Student: How does a binder grip a surface where greasy side chains lie among charged ones, covering the former without stranding the latter? The target is TusB, a sulfurtransferase complex subunit from Gammaproteobacteria, and the binder is a nanobody.

Target sequence: MILHTVNKSPYANQCLVDCLTTAATGDTIILIEDGVYGATAGPLFDKSLPQLSELDIKLYVLRPDFEARGLHLGQSVLHFSLVDDHRFVELVLEADKVLSWY

Starting nanobody: QVQLQESGGGSVQPGGSLTLSCAASGYTENIYAMGWFRQAPGKENEGVAAISMRGGYPTYADSVKGRFTISRDNAKDTVYLRMNSLKPEDTAIYYCASLVYLRDRSRLGMYWGQGTQVTVSS

A model of the two together, with the target as the first chain:
Amino acid sequence: MILHTVNKSPYANQCLVDCLTTAATGDTIILIEDGVYGATAGPLFDKSLPQLSELDIKLYVLRPDFEARGLHLGQSVLHFSLVDDHRFVELVLEADKVLSWY
Amino acid sequence: QVQLQESGGGSVQPGGSLTLSCAASGYTENIYAMGWFRQAPGKENEGVAAISMRGGYPTYADSVKGRFTISRDNAKDTVYLRMNSLKPEDTAIYYCASLVYLRDRSRLGMYWGQGTQVTVSS
């Protein structure tokens, strides 16, 4: 399992889209820092996405970072689950490799 | 950047105990988490234990739960791994690692110590 961290908003650059294009089945993506804006995405963002219907990828957003920005989950086909710091550290320990997108 | 200095490794008999320490220096205010990984002979690297700086949440691999305890001293930017009830399968090089927010918090990086040998044998 590769753990992908996404640190920048999809409104700032293409790092989330690039990450989604590169990730493989069984990988995990976690949005952190300004990357948490990716979890606010709606249906218009879906038009920018690669083919996602056949990927089995776990999608998380770091709760402290998300709540600090006052955000609400969007209605995109991407269904991010909120996780705390404990879960993030577990993912790092479980991962074979950690890749950072920014 | 962050530098990591490990100490406390050595040889013990099965059932024995050791405490490892890892001191961080440099720009330690950006450290998100610190922890320990190990590599046994002929095996791949594996996570052992970690603790987050935000909230102090310890996390353990299943193989060490109940036997190992990770703790931190934020005043000294140091983490400790107390290893009890050691088994021959715990023999490995133990690496301290830190997960660090880099330059303006735009990305995460991992920094590694040099490793310290732990040997459990009669």

Tutor: It has to match both shape and charge. The structures and binding changes we discuss all come from computation, with nothing measured. Numbering runs sequentially along each chain, without an antibody scheme. Mutations are always in the nanobody, and each variant is compared with the template, the best design so far.

Student: In CDR3, Ser106 makes a backbone hydrogen bond to target Asn7, while Arg107 packs against and hydrogen-bonds to target Tyr102. True or false: serine 106 to aspartate plus arginine 107 to lysine strengthens binding.

Tutor: True, predicted binding improves, and this becomes the template. Asp106 keeps the backbone bond and adds a salt bridge to target Lys8. Lys107 still lies against Tyr102, without the hydrogen bond. The new charge pair may outweigh a lost one between binder Arg105 and target Glu33, but neither mutation can be credited separately.

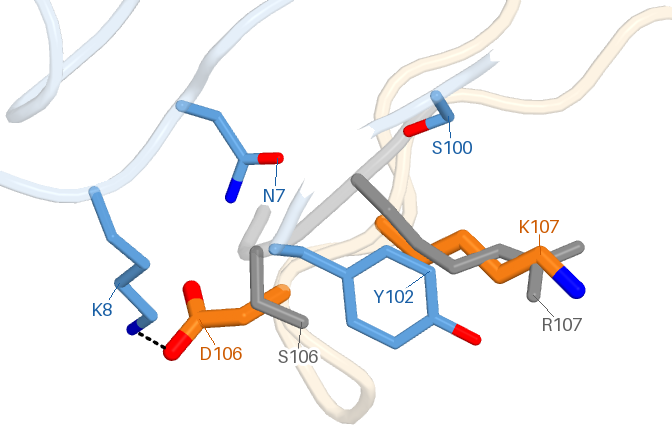
Serine 106 to aspartate and arginine 107 to lysine near target Asn7, Lys8 and Tyr102, with old side chains gray, new ones orange and target residues blue. In every panel, a dashed line is a polar contact in that particular model; the text counts only contacts that most of the models share.

Student: Tyr32 in CDR1 hydrogen-bonds to target Glu33 and Asp65 and touches Phe88. Tyr101 in CDR3 contacts target Asn7 and Glu33. Any benefit from tyrosine 32 to glutamine with tyrosine 101 to lysine?

Tutor: None. The pair is a large predicted liability, so the template stays. No reliable binding arrangement emerges, leaving no contacts to interpret. Losing either ring could be responsible.

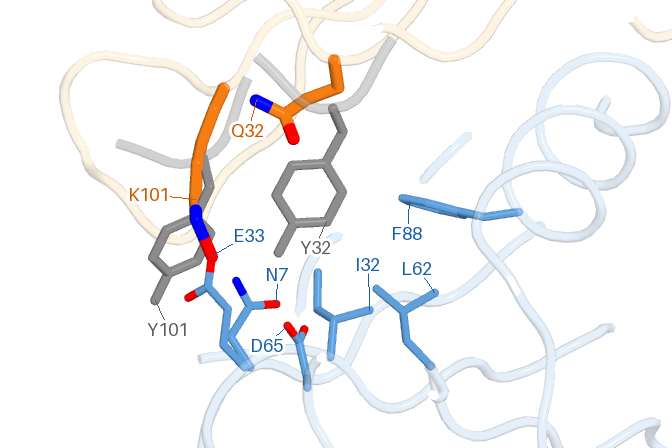
Tyrosine 32 to glutamine and tyrosine 101 to lysine, with target Asn7, Glu33, Asp65 and Phe88.

Student: Would tyrosine 32 to arginine alone, beside those same target acids and Phe88, outcompete the template?

Tutor: No, it is predicted to lose badly, and its placement is uncertain. Arginine could in principle pair with the acids, so I infer that charge cannot substitute for the ring's fit.

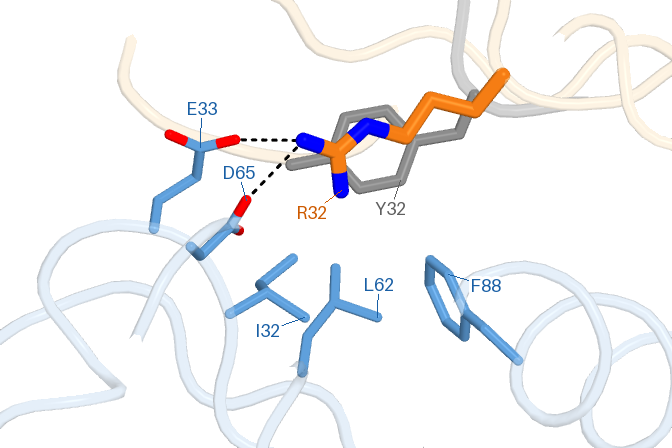
Tyrosine 32 to arginine, with target Glu33, Asp65 and Phe88.

Student: Met110 in CDR3 rests against target Val92. Suppose we change methionine 110 to isoleucine. What happens?

Tutor: Predicted binding decreases, so methionine stays. Ile110 touches target Val98 instead, while binder Leu99 picks up Val92. Flexible methionine may fit better than a shorter, branched chain, though the contacts alone don't settle it.

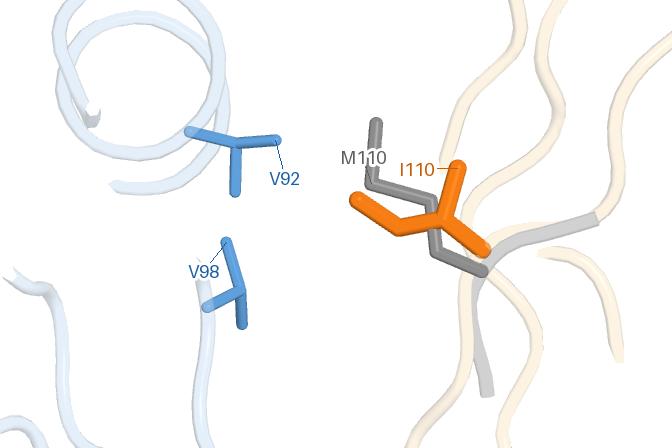
Methionine 110 to isoleucine, with target Val92 and Val98.

Student: Also in CDR3, Leu99 touches target Phe88, and Leu108 touches target Thr5 and Ile32. Would leucine 99 to asparagine with leucine 108 to histidine bind less well?

Tutor: Yes, far less well in the prediction, with no trustworthy model of the complex. Both mutations put polar groups against largely greasy surfaces, probably shedding water without compensation. The blame can't be divided, and both leucines stay.

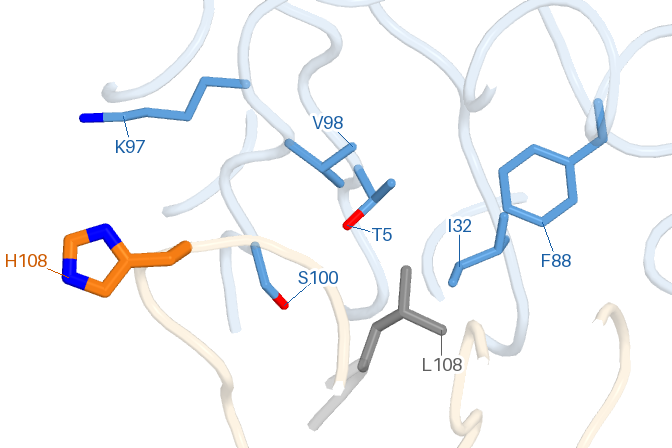
Leucine 108 to histidine, with the variant overlaid on the earlier design's pose, near target Thr5, Ile32 and Phe88.

Student: Binder Tyr101 hydrogen-bonds to target Asn7 and lies against it and Glu33. True or false: tyrosine 101 to lysine by itself strengthens binding.

Tutor: True, computed binding improves, making this the template. Lys101 forms a salt bridge with target Glu33, plausibly a better match for that acid. In CDR2, Pro58 gains a backbone hydrogen bond to target His86 as Thr59 loses its own bond there. This also points to glutamine 32 as the trouble in the earlier pair.

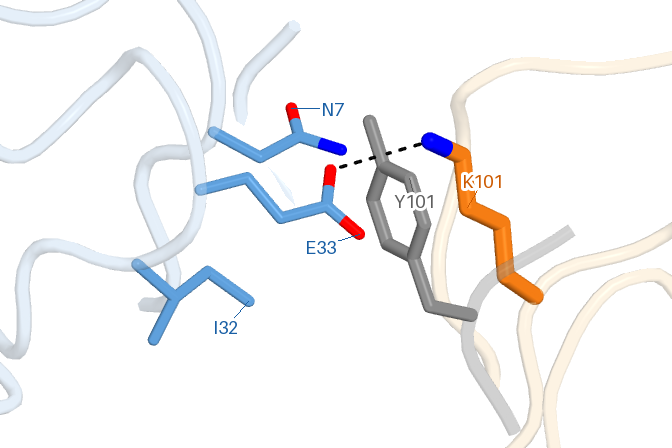
Tyrosine 101 to lysine, with target Asn7, Ile32 and Glu33.

Student: Binder Leu108 contacts target Thr5 and Ile32, with a backbone hydrogen bond to Ser100. Any benefit from leucine 108 to tryptophan?

Tutor: None; the predicted penalty is large, and leucine stays. Trp108 keeps the backbone bond, touches target Ile32 and Phe88, and hydrogen-bonds to Glu33. But it leaves Thr5, and binder Tyr32 loses its bond to Glu33, turning to target Asp85. The bulky ring probably disrupts its neighbours, so added contacts need not mean a better fit.

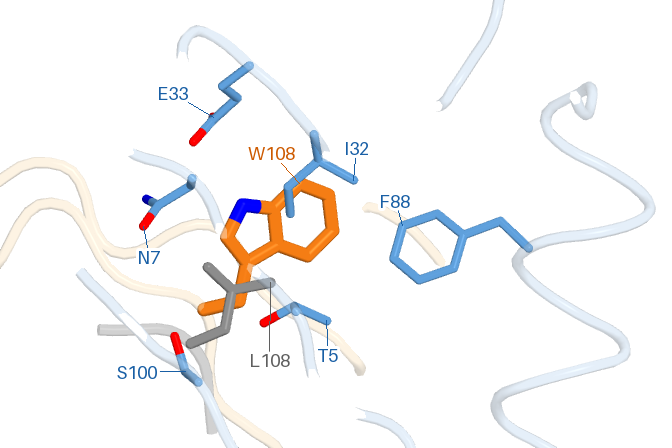
Leucine 108 to tryptophan, with target Thr5, Ile32, Glu33 and Phe88.

Student: Ala33 in CDR1 only grazes target Val89. Would alanine 33 to isoleucine outcompete the template?

Tutor: Yes, the prediction says it would, and it becomes the template. Binder Ile33 packs against Phe88, Val89 and Val92 on a target helix. It apparently fills a hydrophobic space that alanine's methyl group leaves open.

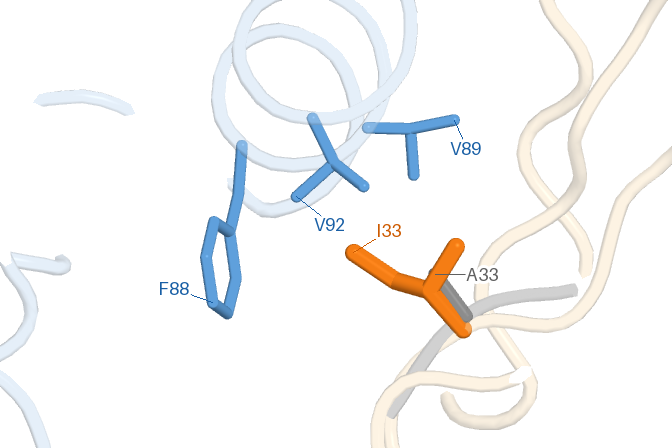
Alanine 33 to isoleucine, with target Phe88, Val89 and Val92.

Student: Arg54 in CDR2 touches target Pro64 and forms salt bridges with Asp65 and Asp85. What happens with arginine 54 to proline?

Tutor: Modelled binding decreases, so arginine stays. Pro54 makes no lasting contact with the target. Losing both salt bridges is the likely cost, and proline may also constrain the loop.

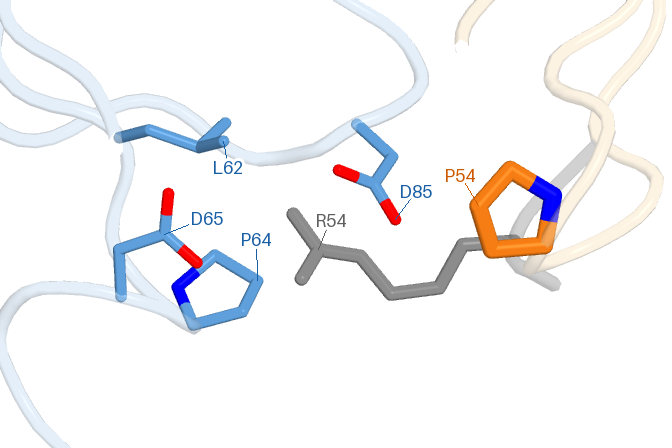
Arginine 54 to proline, with target Pro64, Asp65 and Asp85.

Student: Binder Ile33 covers target Phe88, Val89 and Val92. Would isoleucine 33 to leucine bind less well?

Tutor: Yes, it is expected to, so isoleucine stays. Leu33 keeps both valines but misses Phe88. These side chains are isomers, which suggests that the position of the branch matters.

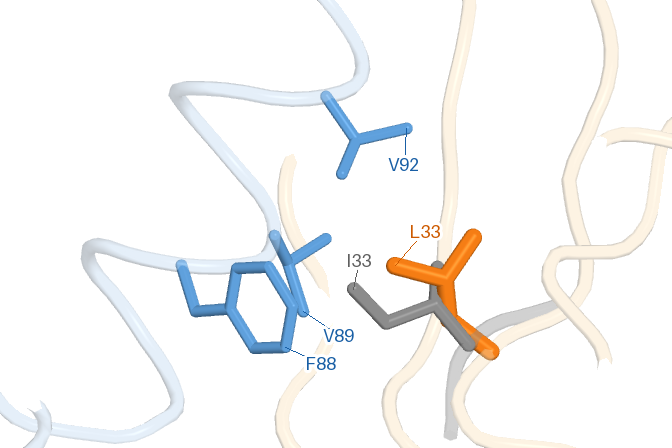
Isoleucine 33 to leucine, with target Phe88, Val89 and Val92.

Student: Thr59 in CDR2 sits against target Val89, Glu90 and Leu93. True or false: threonine 59 to aspartate strengthens binding.

Tutor: False; predicted binding is essentially unchanged, and the template stands. Asp59 still touches Glu90 and Leu93, but brings its negative charge close to that glutamate. The contacts don't explain why this is tolerated.

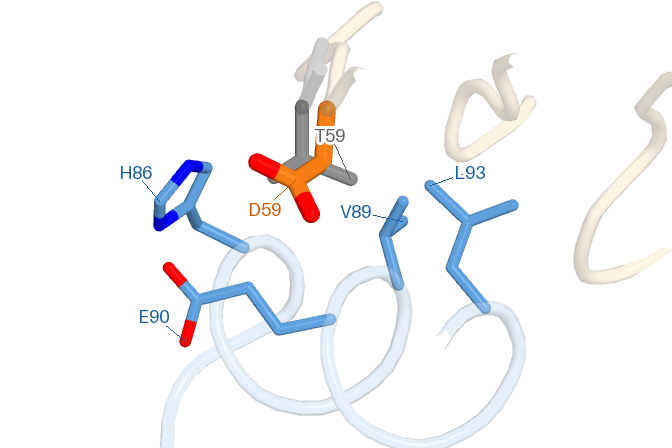
Threonine 59 to aspartate, with target Val89, Glu90 and Leu93.

Student: With binder Ile33 on those three helix residues and Lys107 on target Tyr102, is there any benefit from isoleucine 33 to methionine plus lysine 107 to arginine?

Tutor: None. The pair is a predicted liability and is dropped. Arg107 still touches Tyr102, while Met33, like leucine, keeps the valines and misses Phe88. That makes methionine the likelier cause, though it isn't isolated.

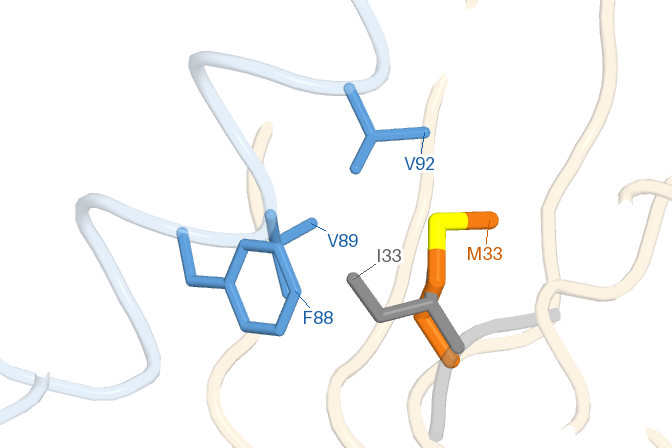
Isoleucine 33 to methionine, with target Phe88, Val89 and Val92.

Student: Binder Tyr32 now lies against target Ile32, Glu33 and Phe88, hydrogen-bonding to Glu33, and binder Ile33 shares Phe88. Would tyrosine 32 to arginine with isoleucine 33 to leucine outcompete the template?

Tutor: No, it is predicted to fall far behind. Arg32 forms a salt bridge with target Glu33, but neither new residue touches Phe88. Each mutation is also unfavorable alone, and the charge pair seems unable to repay the lost packing.

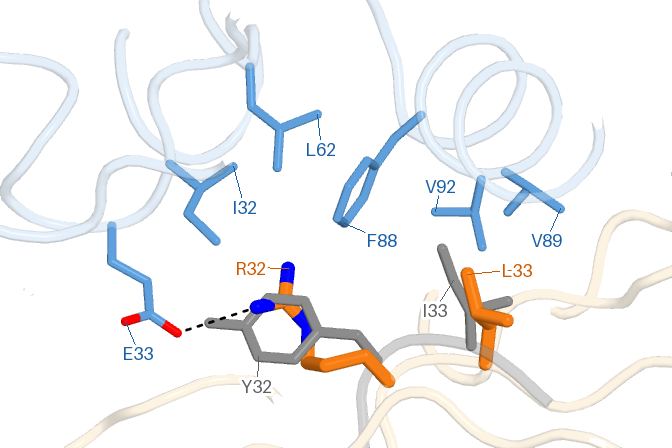
Tyrosine 32 to arginine and isoleucine 33 to leucine, with target Glu33, Phe88, Val89 and Val92.

Student: Tyr57 in CDR2 leans on target Asp85 and His86. Suppose we change tyrosine 57 to leucine?

Tutor: Predicted binding stays put, as does the template. Leu57 only brushes His86, so the ring's contacts appear to contribute little.

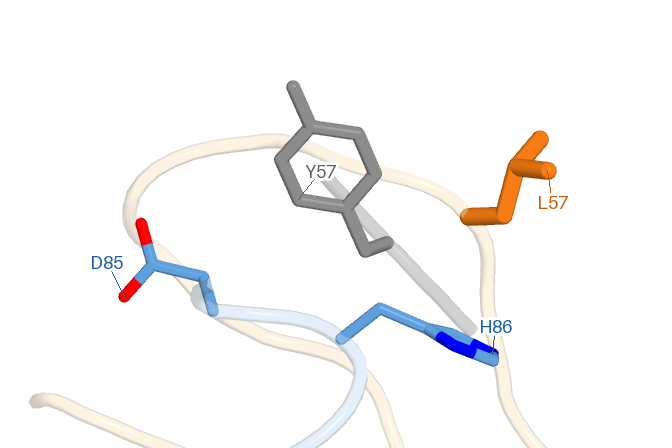
Tyrosine 57 to leucine, with target Asp85 and His86.

Student: Starting again from Tyr57 on that target pair and Lys107 on target Tyr102, would tyrosine 57 to arginine with lysine 107 to tyrosine bind less well?

Tutor: Yes, less well by prediction, so neither is kept. Arg57 hydrogen-bonds to target His86 without bridging to Asp85, and Tyr107 touches target Ser100 and Tyr102. Binder Arg105 loses Tyr102 and other contacts slip, but nothing clearly explains the decline or singles out one mutation.

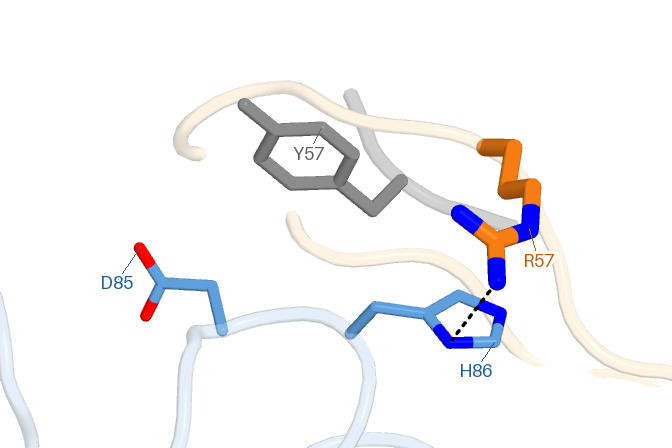
Tyrosine 57 to arginine, with target Asp85 and His86.

Student: Binder Tyr32 meets target Ile32, Glu33 and Phe88, and Arg105 in CDR3 lies against target Tyr102. True or false: tyrosine 32 to glutamate with arginine 105 to leucine strengthens binding.

Tutor: False; computed binding gets much weaker, and the template stands. Glu32 gives up the ring's packing and faces the like charge of target Glu33, which binder Asp106 also approaches. Leu105 hardly reaches Tyr102. Repulsion and lost packing probably combine, though the mutations' shares are unknown.

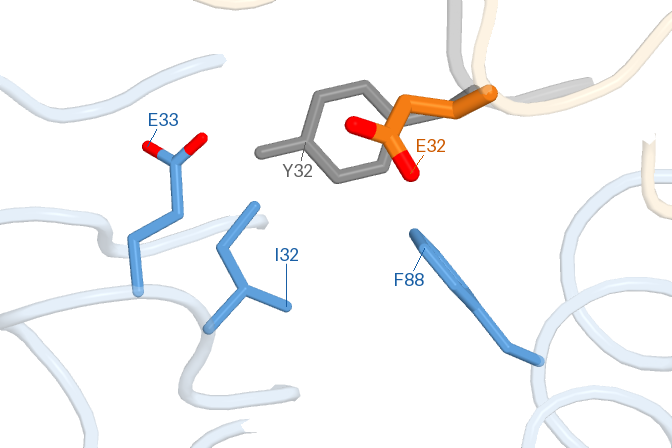
Tyrosine 32 to glutamate, with target Ile32, Glu33 and Phe88.

Student: Arg103 in CDR3 has no persistent target contact. Any benefit from arginine 103 to tyrosine?

Tutor: No predicted benefit and no harm, so arginine stays. Tyr103 doesn't engage the target either, which probably explains the indifference.

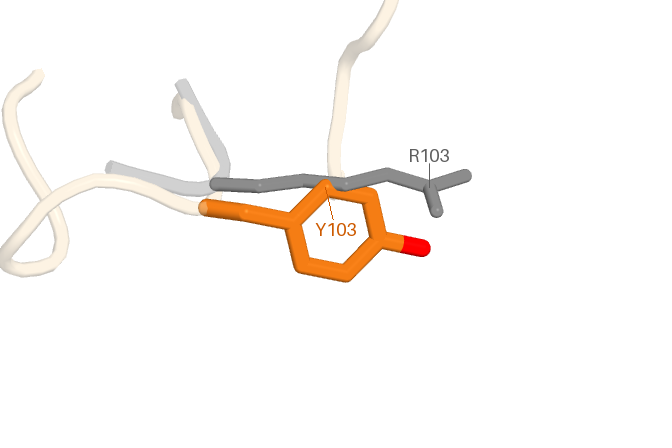
Arginine 103 to tyrosine, with no target residue near enough to show.

Student: Which design comes out best overall?

Tutor: The one carrying serine 106 to aspartate, arginine 107 to lysine, tyrosine 101 to lysine and alanine 33 to isoleucine. It is predicted to bind far better than the starting nanobody, with a confidently modelled interface.

Its sequence: QVQLQESGGGSVQPGGSLTLSCAASGYTENIYIMGWFRQAPGKENEGVAAISMRGGYPTYADSVKGRFTISRDNAKDTVYLRMNSLKPEDTAIYYCASLVKLRDRDKLGMYWGQGTQVTVSS

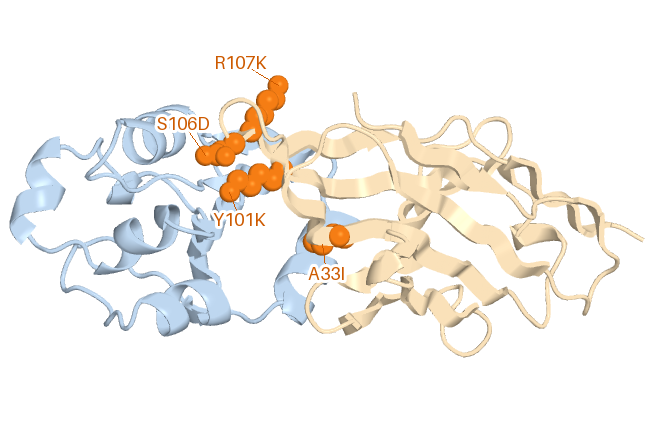
The whole final complex, with the target pale blue, the binder pale orange and side chains that differ from the start as orange spheres.

Student: So what does this target want from a binder?

Tutor: The predictions favor closely fitted hydrophobic side chains bordered by complementary charges. Binder Tyr32, Ile33 and Leu99 cover target Phe88, with Ile33 also reaching Val89 and Val92. Position 108 suits a leucine against target Thr5 and Ile32, and position 110 a methionine against Val92 and Val98.

Around them, the predictions favor binder Arg54 at target Asp65 and Asp85, and Lys101 at target Glu33. Binder Asp106 beside target Lys8 is favored too, though only seen together with the change at 107. Binder positions 57, 59 and 103 tolerate the single substitutions tried.

They argue against trading binder Tyr32 for a polar or charged chain, swapping Ile33 for one that misses target Phe88, enlarging Leu108 to tryptophan, making both CDR3 leucines polar, or giving up Arg54's salt bridges.